# Nanobody mutations against the plasmid stabilization protein ParE

The surface covered by the modelled nanobody was a mostly helical patch, with a little adjoining strand, where hydrophobic side chains lay among polar and acidic ones. It belonged to ParE, a plasmid stabilization system protein from Bacillota.

Target sequence, possibly a single domain of the protein: MSNSYKIVYYPVATEDIIGILDYISIDDPPVAYKLIDKINVSISSLALFLYKGTIPRDFYLNSKGYRMLIIDSYIVFYLVNDSSRIIEIMRVVSSRQNYKTFL

Starting nanobody (VHH): DVQLVESGGGLVQPGGSLRLSCAASGFTFSDYNMGWFRQAPGKEREFIGAIIVRINLAYYAISERGRFTISRDNSKNTLYLQMNSLRPEDTAVYYCAASRAIGSRFRNPPDYDYWGQGTLVTVSS

A model of the two together, with the target as the first chain:
Amino acid sequence: MSNSYKIVYYPVATEDIIGILDYISIDDPPVAYKLIDKINVSISSLALFLYKGTIPRDFYLNSKGYRMLIIDSYIVFYLVNDSSRIIEIMRVVSSRQNYKTFL
Amino acid sequence: DVQLVESGGGLVQPGGSLRLSCAASGFTFSDYNMGWFRQAPGKEREFIGAIIVRINLAYYAISERGRFTISRDNSKNTLYLQMNSLRPEDTAVYYCAASRAIGSRFRNPPDYDYWGQGTLVTVSS
Repeated sequence: MSNSYKIVYYPVATEDIIGILDYISIDDPPVAYKLIDKINVSISSLALFLYKGTIPRDFYLNSKGYRMLIIDSYIVFYLVNDSSRIIEIMRVVSSRQNYKTFL
Repeated sequence: DVQLVESGGGLVQPGGSLRLSCAASGFTFSDYNMGWFRQAPGKEREFIGAIIVRINLAYYAISERGRFTISRDNSKNTLYLQMNSLRPEDTAVYYCAASRAIGSRFRNPPDYDYWGQGTLVTVSS
């Protein structure tokens, strides 16, 4: 019996993850592997813990239903689609960026 | 010794489907990024798509438009390419490849350390 939601990555979120890993692995490949593991564990947990991420304080992001999952210095923006039983991974960005320009 | 062995190629009619397999040995599968490429006669090797095995995250060349799906089975150290709605233009030798590199450059053949011998797919009526 599966009560879990399906995790779906938007293409831009995939490119976000790839870019982060590429950036880190230039100087420190072991850190990139550790981040991959943290990302995998944290995002996979959303399949059962749909609302683990926090609600953004920004009105626009909140109004669109976005949630934020923090992984080290990175933020995973995602949506819960109840009708399709899907967690949609929308972006993965550094907390140091002005990510409102990307969303 | 690292080995990649493609299988599942053959003759298929236009509109048909085919699943290719790439059996991997000699390395820890989850430490690698795996890719699929193809090469038609007289053309350069073309990127189809790749997967970051550790997080099961696949991405594709824009031209494939959801006709192709990459998957893996970690218990068998095997990569798959499901190809649907095949066209004569898909006729090529299909290669799998493996790279320890992490990052956005999985589209380029020089970024891959190991290659299979290829399997021929012919799409013809």

Nothing here was measured: the structures were computed, and every binding outcome was inferred from them. Each design was made from the best one so far, called the reference, and compared with it. The mutations fell in two of the binder's variable loops, CDR2 and CDR3.

## Y59R

The first design replaced the aromatic Tyr59 in CDR2 with a positively charged arginine. The starting nanobody could not be placed reliably on ParE, so the tyrosine had no known partners. Predicted target binding was diminished in the mutant. Its placement was also uncertain, leaving no contacts to explain the loss.

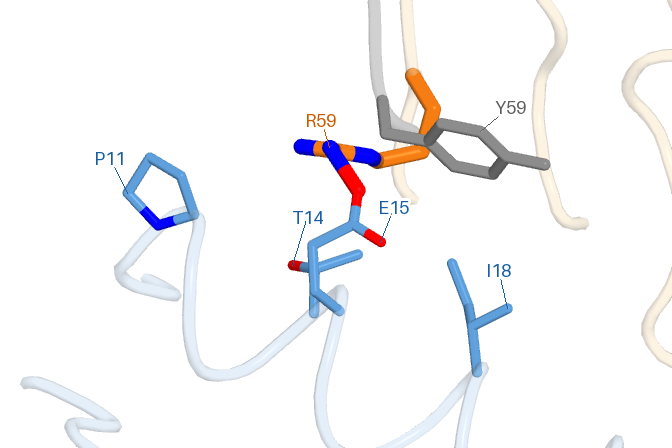
Y59R near target Pro11, Thr14, Glu15 and Ile18, with the old side chain in gray, the new one in orange and target residues in blue. Each close-up shows one of several predicted models, with close polar atoms joined by dashes; some don't hold up in repeat predictions, and the text doesn't count them.

## R100A + I102R

This pair removed an arginine from CDR3 and introduced another two positions along, in place of an isoleucine. Neither original residue had dependable contacts. The design was flagged as probably looser than the reference. It found no convincing position on ParE, and the effects of the two mutations could not be separated.

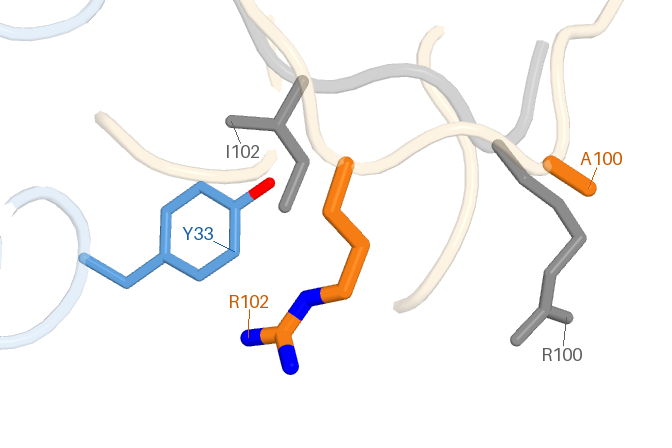
R100A + I102R with target Tyr33, the old binder superimposed on the new pose.

## S104G + N108S

In CDR3, Ser104 lost its side chain and Asn108 became a smaller polar residue; what either had touched was unknown. The variant's predicted grip on the target neither tightened nor loosened. Its binding geometry stayed unresolved, and the mutations were not kept.

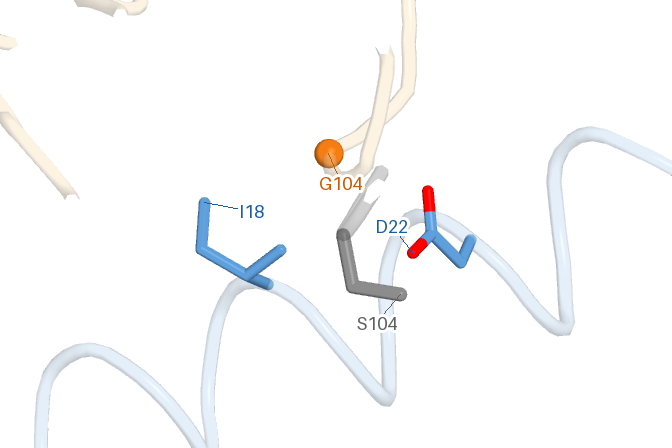
S104G beside target Ile18 and Asp22.

## S104F

Binder Ser104, still without an assigned partner, was changed to a bulky phenylalanine. The mutant's computed binding was diminished. The model was too uncertain to say whether the size of the ring or the loss of the hydroxyl mattered.

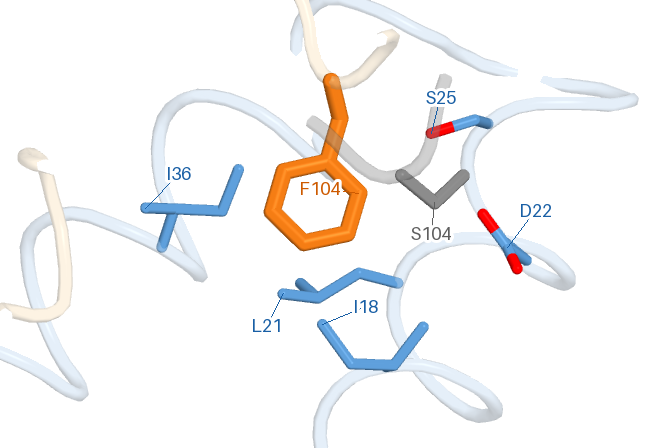
S104F with target Ile18, Leu21, Asp22, Ser25 and Ile36, the old binder overlaid on the new pose.

## S104D

The same serine next became aspartate, putting a negative charge in CDR3. The prediction marked S104D as probably looser than the reference. Repulsion from the target's acidic residues was conceivable, but there was no trustworthy pose to support the idea.

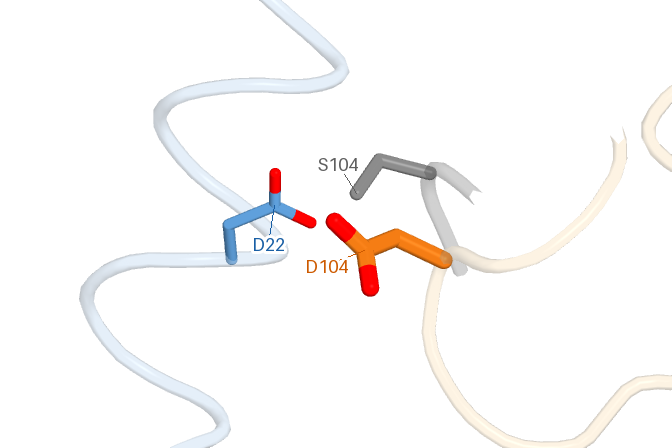
S104D with target Asp22, the old binder aligned to the new pose.

## I55N

Ile55 in CDR2, whose contacts were likewise undetermined, was exchanged for asparagine, similar in size but polar. The modelled grip of this variant loosened. No reliable interface emerged to show why.

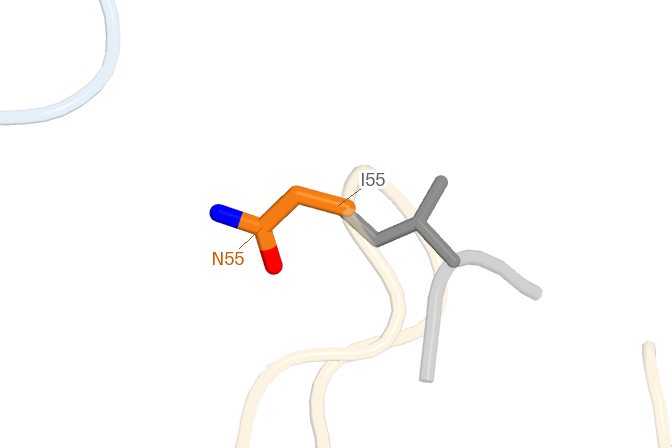
I55N, with the old binder laid over the new pose and no target residue near enough to draw.

## R54G + R100T

Two positive charges were removed together, Arg54 in CDR2 and Arg100 in CDR3, neither with an established partner. Expected target binding was diminished in the double mutant. It too could not be positioned with confidence, and neither mutation could be blamed alone. The starting nanobody remained the reference.

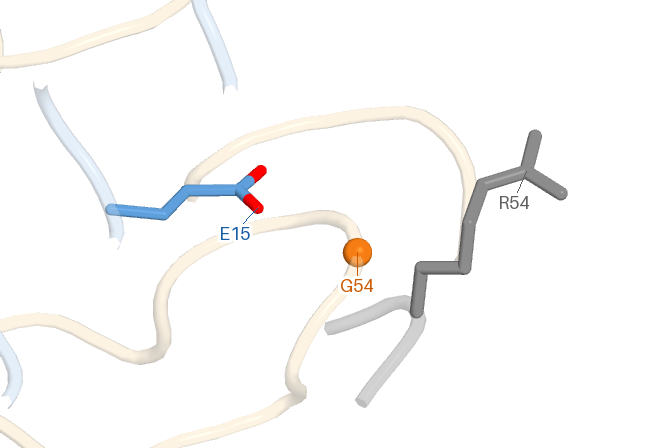
R54G with target Glu15, the old binder superimposed on the new pose.

## L57M

Leu57 in CDR2, which had no defined contacts, became methionine, trading a branched hydrophobic side chain for a longer, unbranched one. L57M was flagged as probably far tighter than the reference in the prediction, and it became the new reference.

The nanobody now had a credible pose, with Met57 resting against target Tyr9, Thr14 and Ile17, where the strand met a helix. Methionine's reach and flexibility may have let it fit among these side chains more comfortably than leucine could.

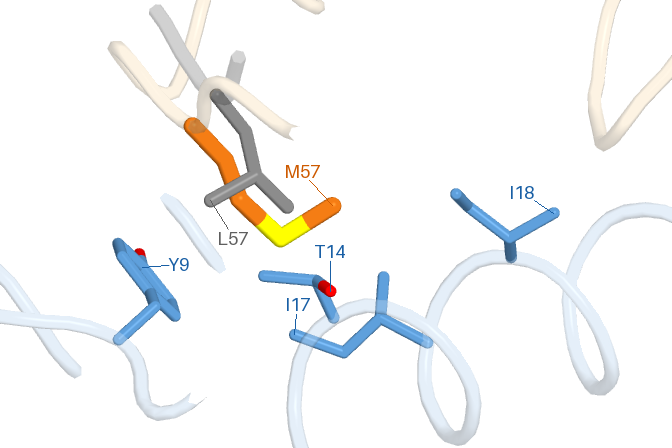
L57M among target Tyr9, Thr14, Ile17 and Ile18.

## S104I

With Met57 in place, binder Ser104 was changed to isoleucine. The serine had hydrogen-bonded to target Asp22 through both its backbone and its side chain. The variant's computed grip was neither tighter nor looser, and serine was retained.

Ile104 lay against target Leu21 and Tyr33 instead of bonding to Asp22. Elsewhere, binder Arg54 gained a hydrogen bond to the backbone of Tyr33, while binder Ile102 lost its contact with that residue. The new interactions seem to have roughly paid for those given up.

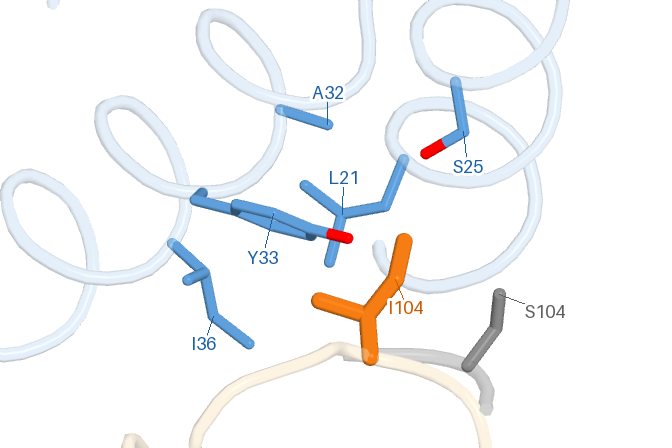
S104I with target Leu21, Ser25, Ala32, Tyr33 and Ile36, the old binder overlaid on the new pose.

## R54K

Arg54 in CDR2 became lysine, keeping the positive charge. The arginine had leaned on target Ile36 and Asp37 and formed a salt bridge with the latter. Predicted target binding was enhanced, and R54K joined L57M in the reference.

Lys54 preserved those interactions and also touched target Asn40. Its compact amino group probably suited this stretch of helix better than arginine's broad, flat guanidinium group, while still pairing with the aspartate.

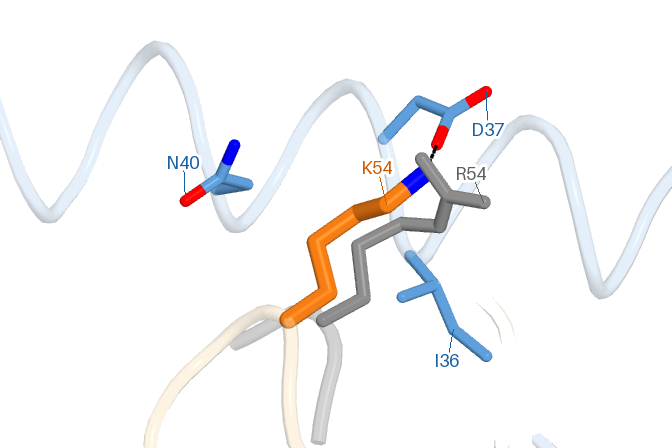
R54K beside target Ile36, Asp37 and Asn40.

## I102W + G103V

Two neighbours in CDR3 were enlarged. Ile102 had nestled against target Leu21, Ser25, Pro29, Ala32 and Tyr33, while Gly103 only grazed Ile18, Leu21 and Asp22. The pair was predicted to be looser than the reference and was dropped.

Trp102 contacted a shifted set of target residues, Ile18, Leu21, Ala32 and Ile36, and Val103 made no lasting contact. Binder Ser104 also lost its hydrogen bonds to Asp22. The added bulk, or the loss of glycine's backbone freedom, may have displaced the loop; the design could not distinguish between these causes.

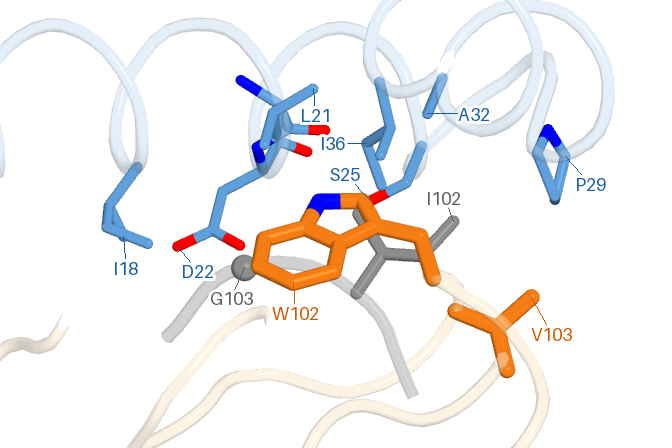
I102W + G103V with target Ile18, Leu21, Asp22, Ser25, Pro29, Ala32 and Ile36.

## M57L

Binder Met57, by now touching target Tyr9, Thr14, Ile17 and Ile18, was returned to leucine with Lys54 present. The modelled grip loosened sharply, so methionine stayed.

Leu57 reached only Tyr9 and Thr14, and binder Ile102 lost contact with target Leu21 and Ser25. A poorer fit in CDR2 may thus have altered how CDR3 sat as well.

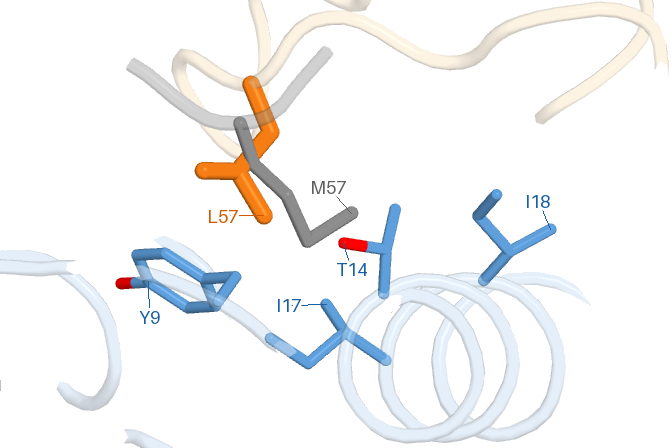
M57L beside target Tyr9, Thr14, Ile17 and Ile18.

## Y59R + F106Y

Arginine was tried again at position 59 in CDR2, together with an added hydroxyl on Phe106 in CDR3. Tyr59 had rested on target Ile18, which Phe106 merely brushed. Computed binding was greatly diminished in this mutant, and the reference stood.

The variant could no longer be placed reliably, so its contacts were unknown. Replacing an aromatic ring beside hydrophobic Ile18 with a charged group was a plausible cause, in line with the earlier result for Y59R alone, although F106Y may have contributed.

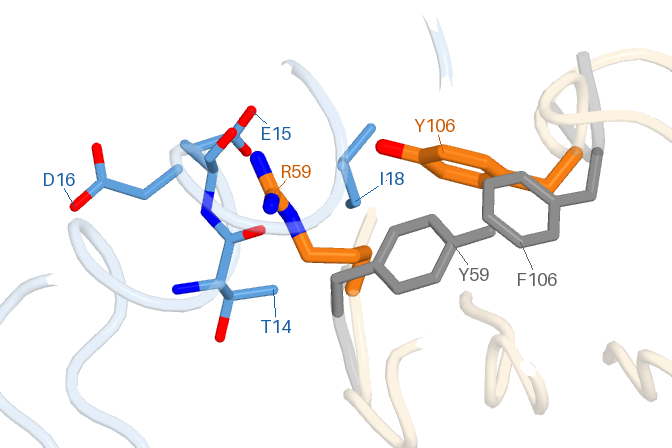
Y59R + F106Y with target Thr14, Glu15, Asp16 and Ile18, the variant superimposed on the earlier design's pose.

## Y112I + D113E

Near the end of CDR3, Tyr112 became isoleucine and Asp113 became the longer glutamate. Neither had been in consistent contact with ParE. The prediction flagged the pair as probably tighter than the reference, and both mutations were carried forward.

The new residues made no sustained contact either, so the interface did not explain the gain. An effect on the shape of the loop was possible, but neither mutation was tested alone.

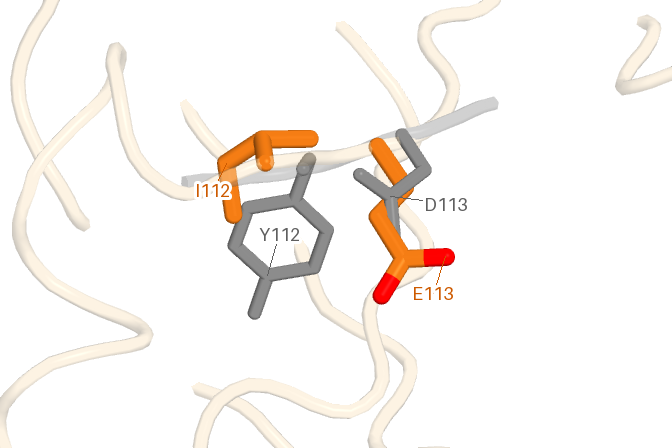
Y112I + D113E, with no target residue close enough to show.

## M57L on the Y112I + D113E background

Leucine was put back at position 57 of the updated reference, where methionine still lay against target Tyr9, Thr14, Ile17 and Ile18. The variant's predicted grip loosened, and it was set aside.

This time Leu57 touched the same target residues as methionine, although binder Ile102 lost its contact with target Ala32. Reach alone therefore could not account for the preference. It more likely reflected how well the side chain fitted and how that fit positioned the rest of the binder.

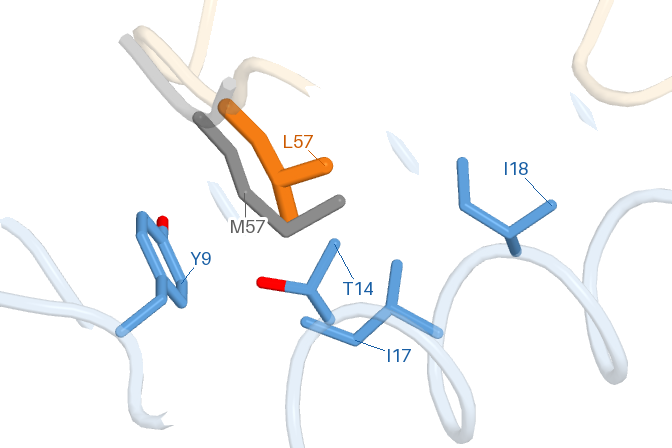
M57L with target Tyr9, Thr14, Ile17 and Ile18 around it.

## K54R + M57L

Both CDR2 positions were restored to their starting residues. Lys54 had contacted target Ile36, Asp37 and Asn40, with a salt bridge to Asp37, and Met57 had covered Tyr9, Thr14, Ile17 and Ile18. Expected target binding was greatly diminished, leaving the reference unchanged.

Arg54 kept the salt bridge but lay against Tyr33 and Asp37, and Leu57 no longer reached Ile18. Binder Ile55 lost its backbone hydrogen bond to target Tyr9, and binder Ile102 came away from Ala32. A new salt bridge between binder Arg107 and target Glu15 evidently did not compensate. The loss exceeded that of M57L alone on the same reference, suggesting again that lysine had a value of its own.

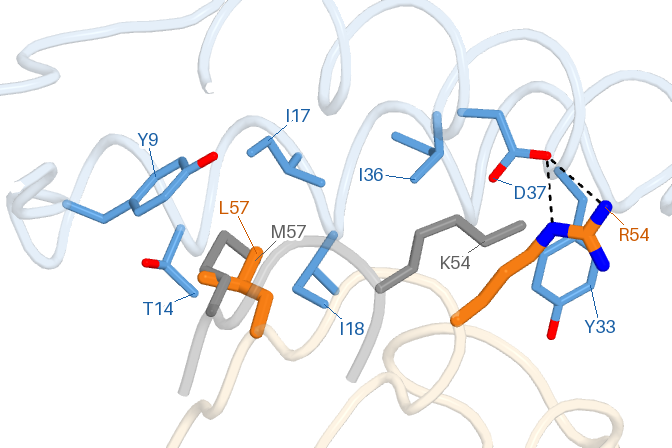
K54R + M57L with target Tyr9, Thr14, Ile17, Ile18, Tyr33, Ile36 and Asp37.

## P110I

Pro110 in CDR3, which had no persistent contact with ParE, became isoleucine, lifting proline's restraint on the backbone. P110I was flagged as probably indistinguishable from the reference and was not adopted. Ile110 did not engage the target either, and the loop appeared to tolerate both residues.

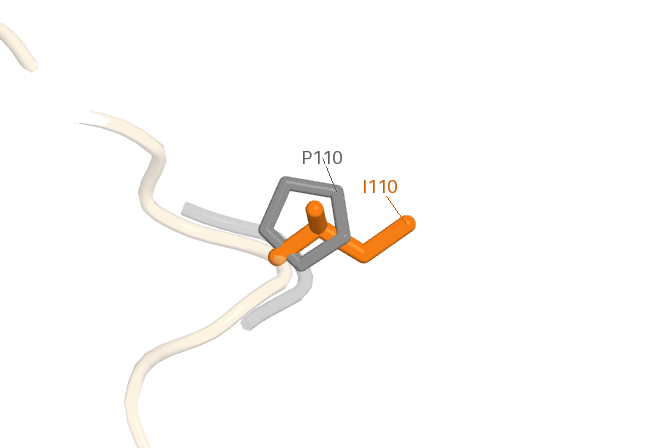
P110I, with no target residue within drawing range.

## R54K + L57M + Y112I + D113E

The best design overall carried these four mutations. It was predicted to bind far better than the starting nanobody, and its interface was modelled with moderate confidence.

Final sequence: DVQLVESGGGLVQPGGSLRLSCAASGFTFSDYNMGWFRQAPGKEREFIGAIIVKINMAYYAISERGRFTISRDNSKNTLYLQMNSLRPEDTAVYYCAASRAIGSRFRNPPDIEYWGQGTLVTVSS

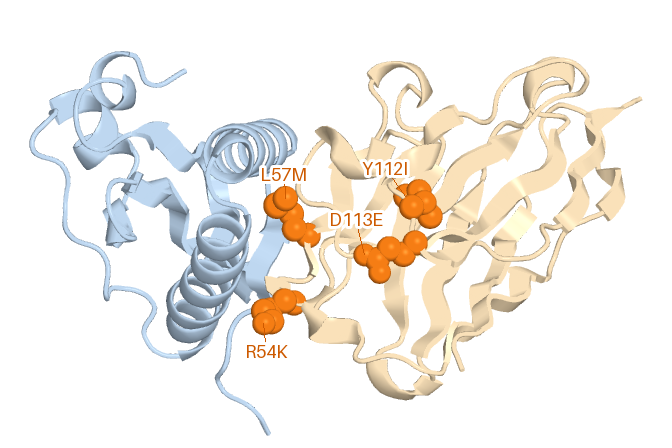
The whole final complex, with ParE in pale blue, the binder in pale orange and the side chains of R54K + L57M + Y112I + D113E as orange spheres.

## What the predictions favored on ParE

The clearest preference was for methionine at binder position 57, a flexible hydrophobic side chain against target Tyr9, Thr14, Ile17 and Ile18. At position 54, lysine was favored over arginine, bridging to Asp37 while touching Ile36 and Asn40. Also in CDR2, Ile55 bonded through its backbone to target Tyr9 and lay against Ile39 and Asn40, and the aromatic Tyr59 covered target Ile18.

In CDR3, the backbone of Arg100 hydrogen-bonded to target Tyr33, and the medium-sized, hydrophobic Ile102 met Ala32 and Tyr33. Binder Ser104 supplied hydrogen bonds to target Asp22, although isoleucine did about as well through different contacts. The binder pair Ile112 and Glu113 was favored without any steady contact to explain it.

The predictions argued against leucine at 57, arginine at 59, and enlarging 102 and 103 together. Asparagine at 55, phenylalanine or aspartate at 104, and both pairs that removed Arg100 also fared worse, but they were tried only on the starting nanobody, whose pose was uncertain, and so offered weaker guidance.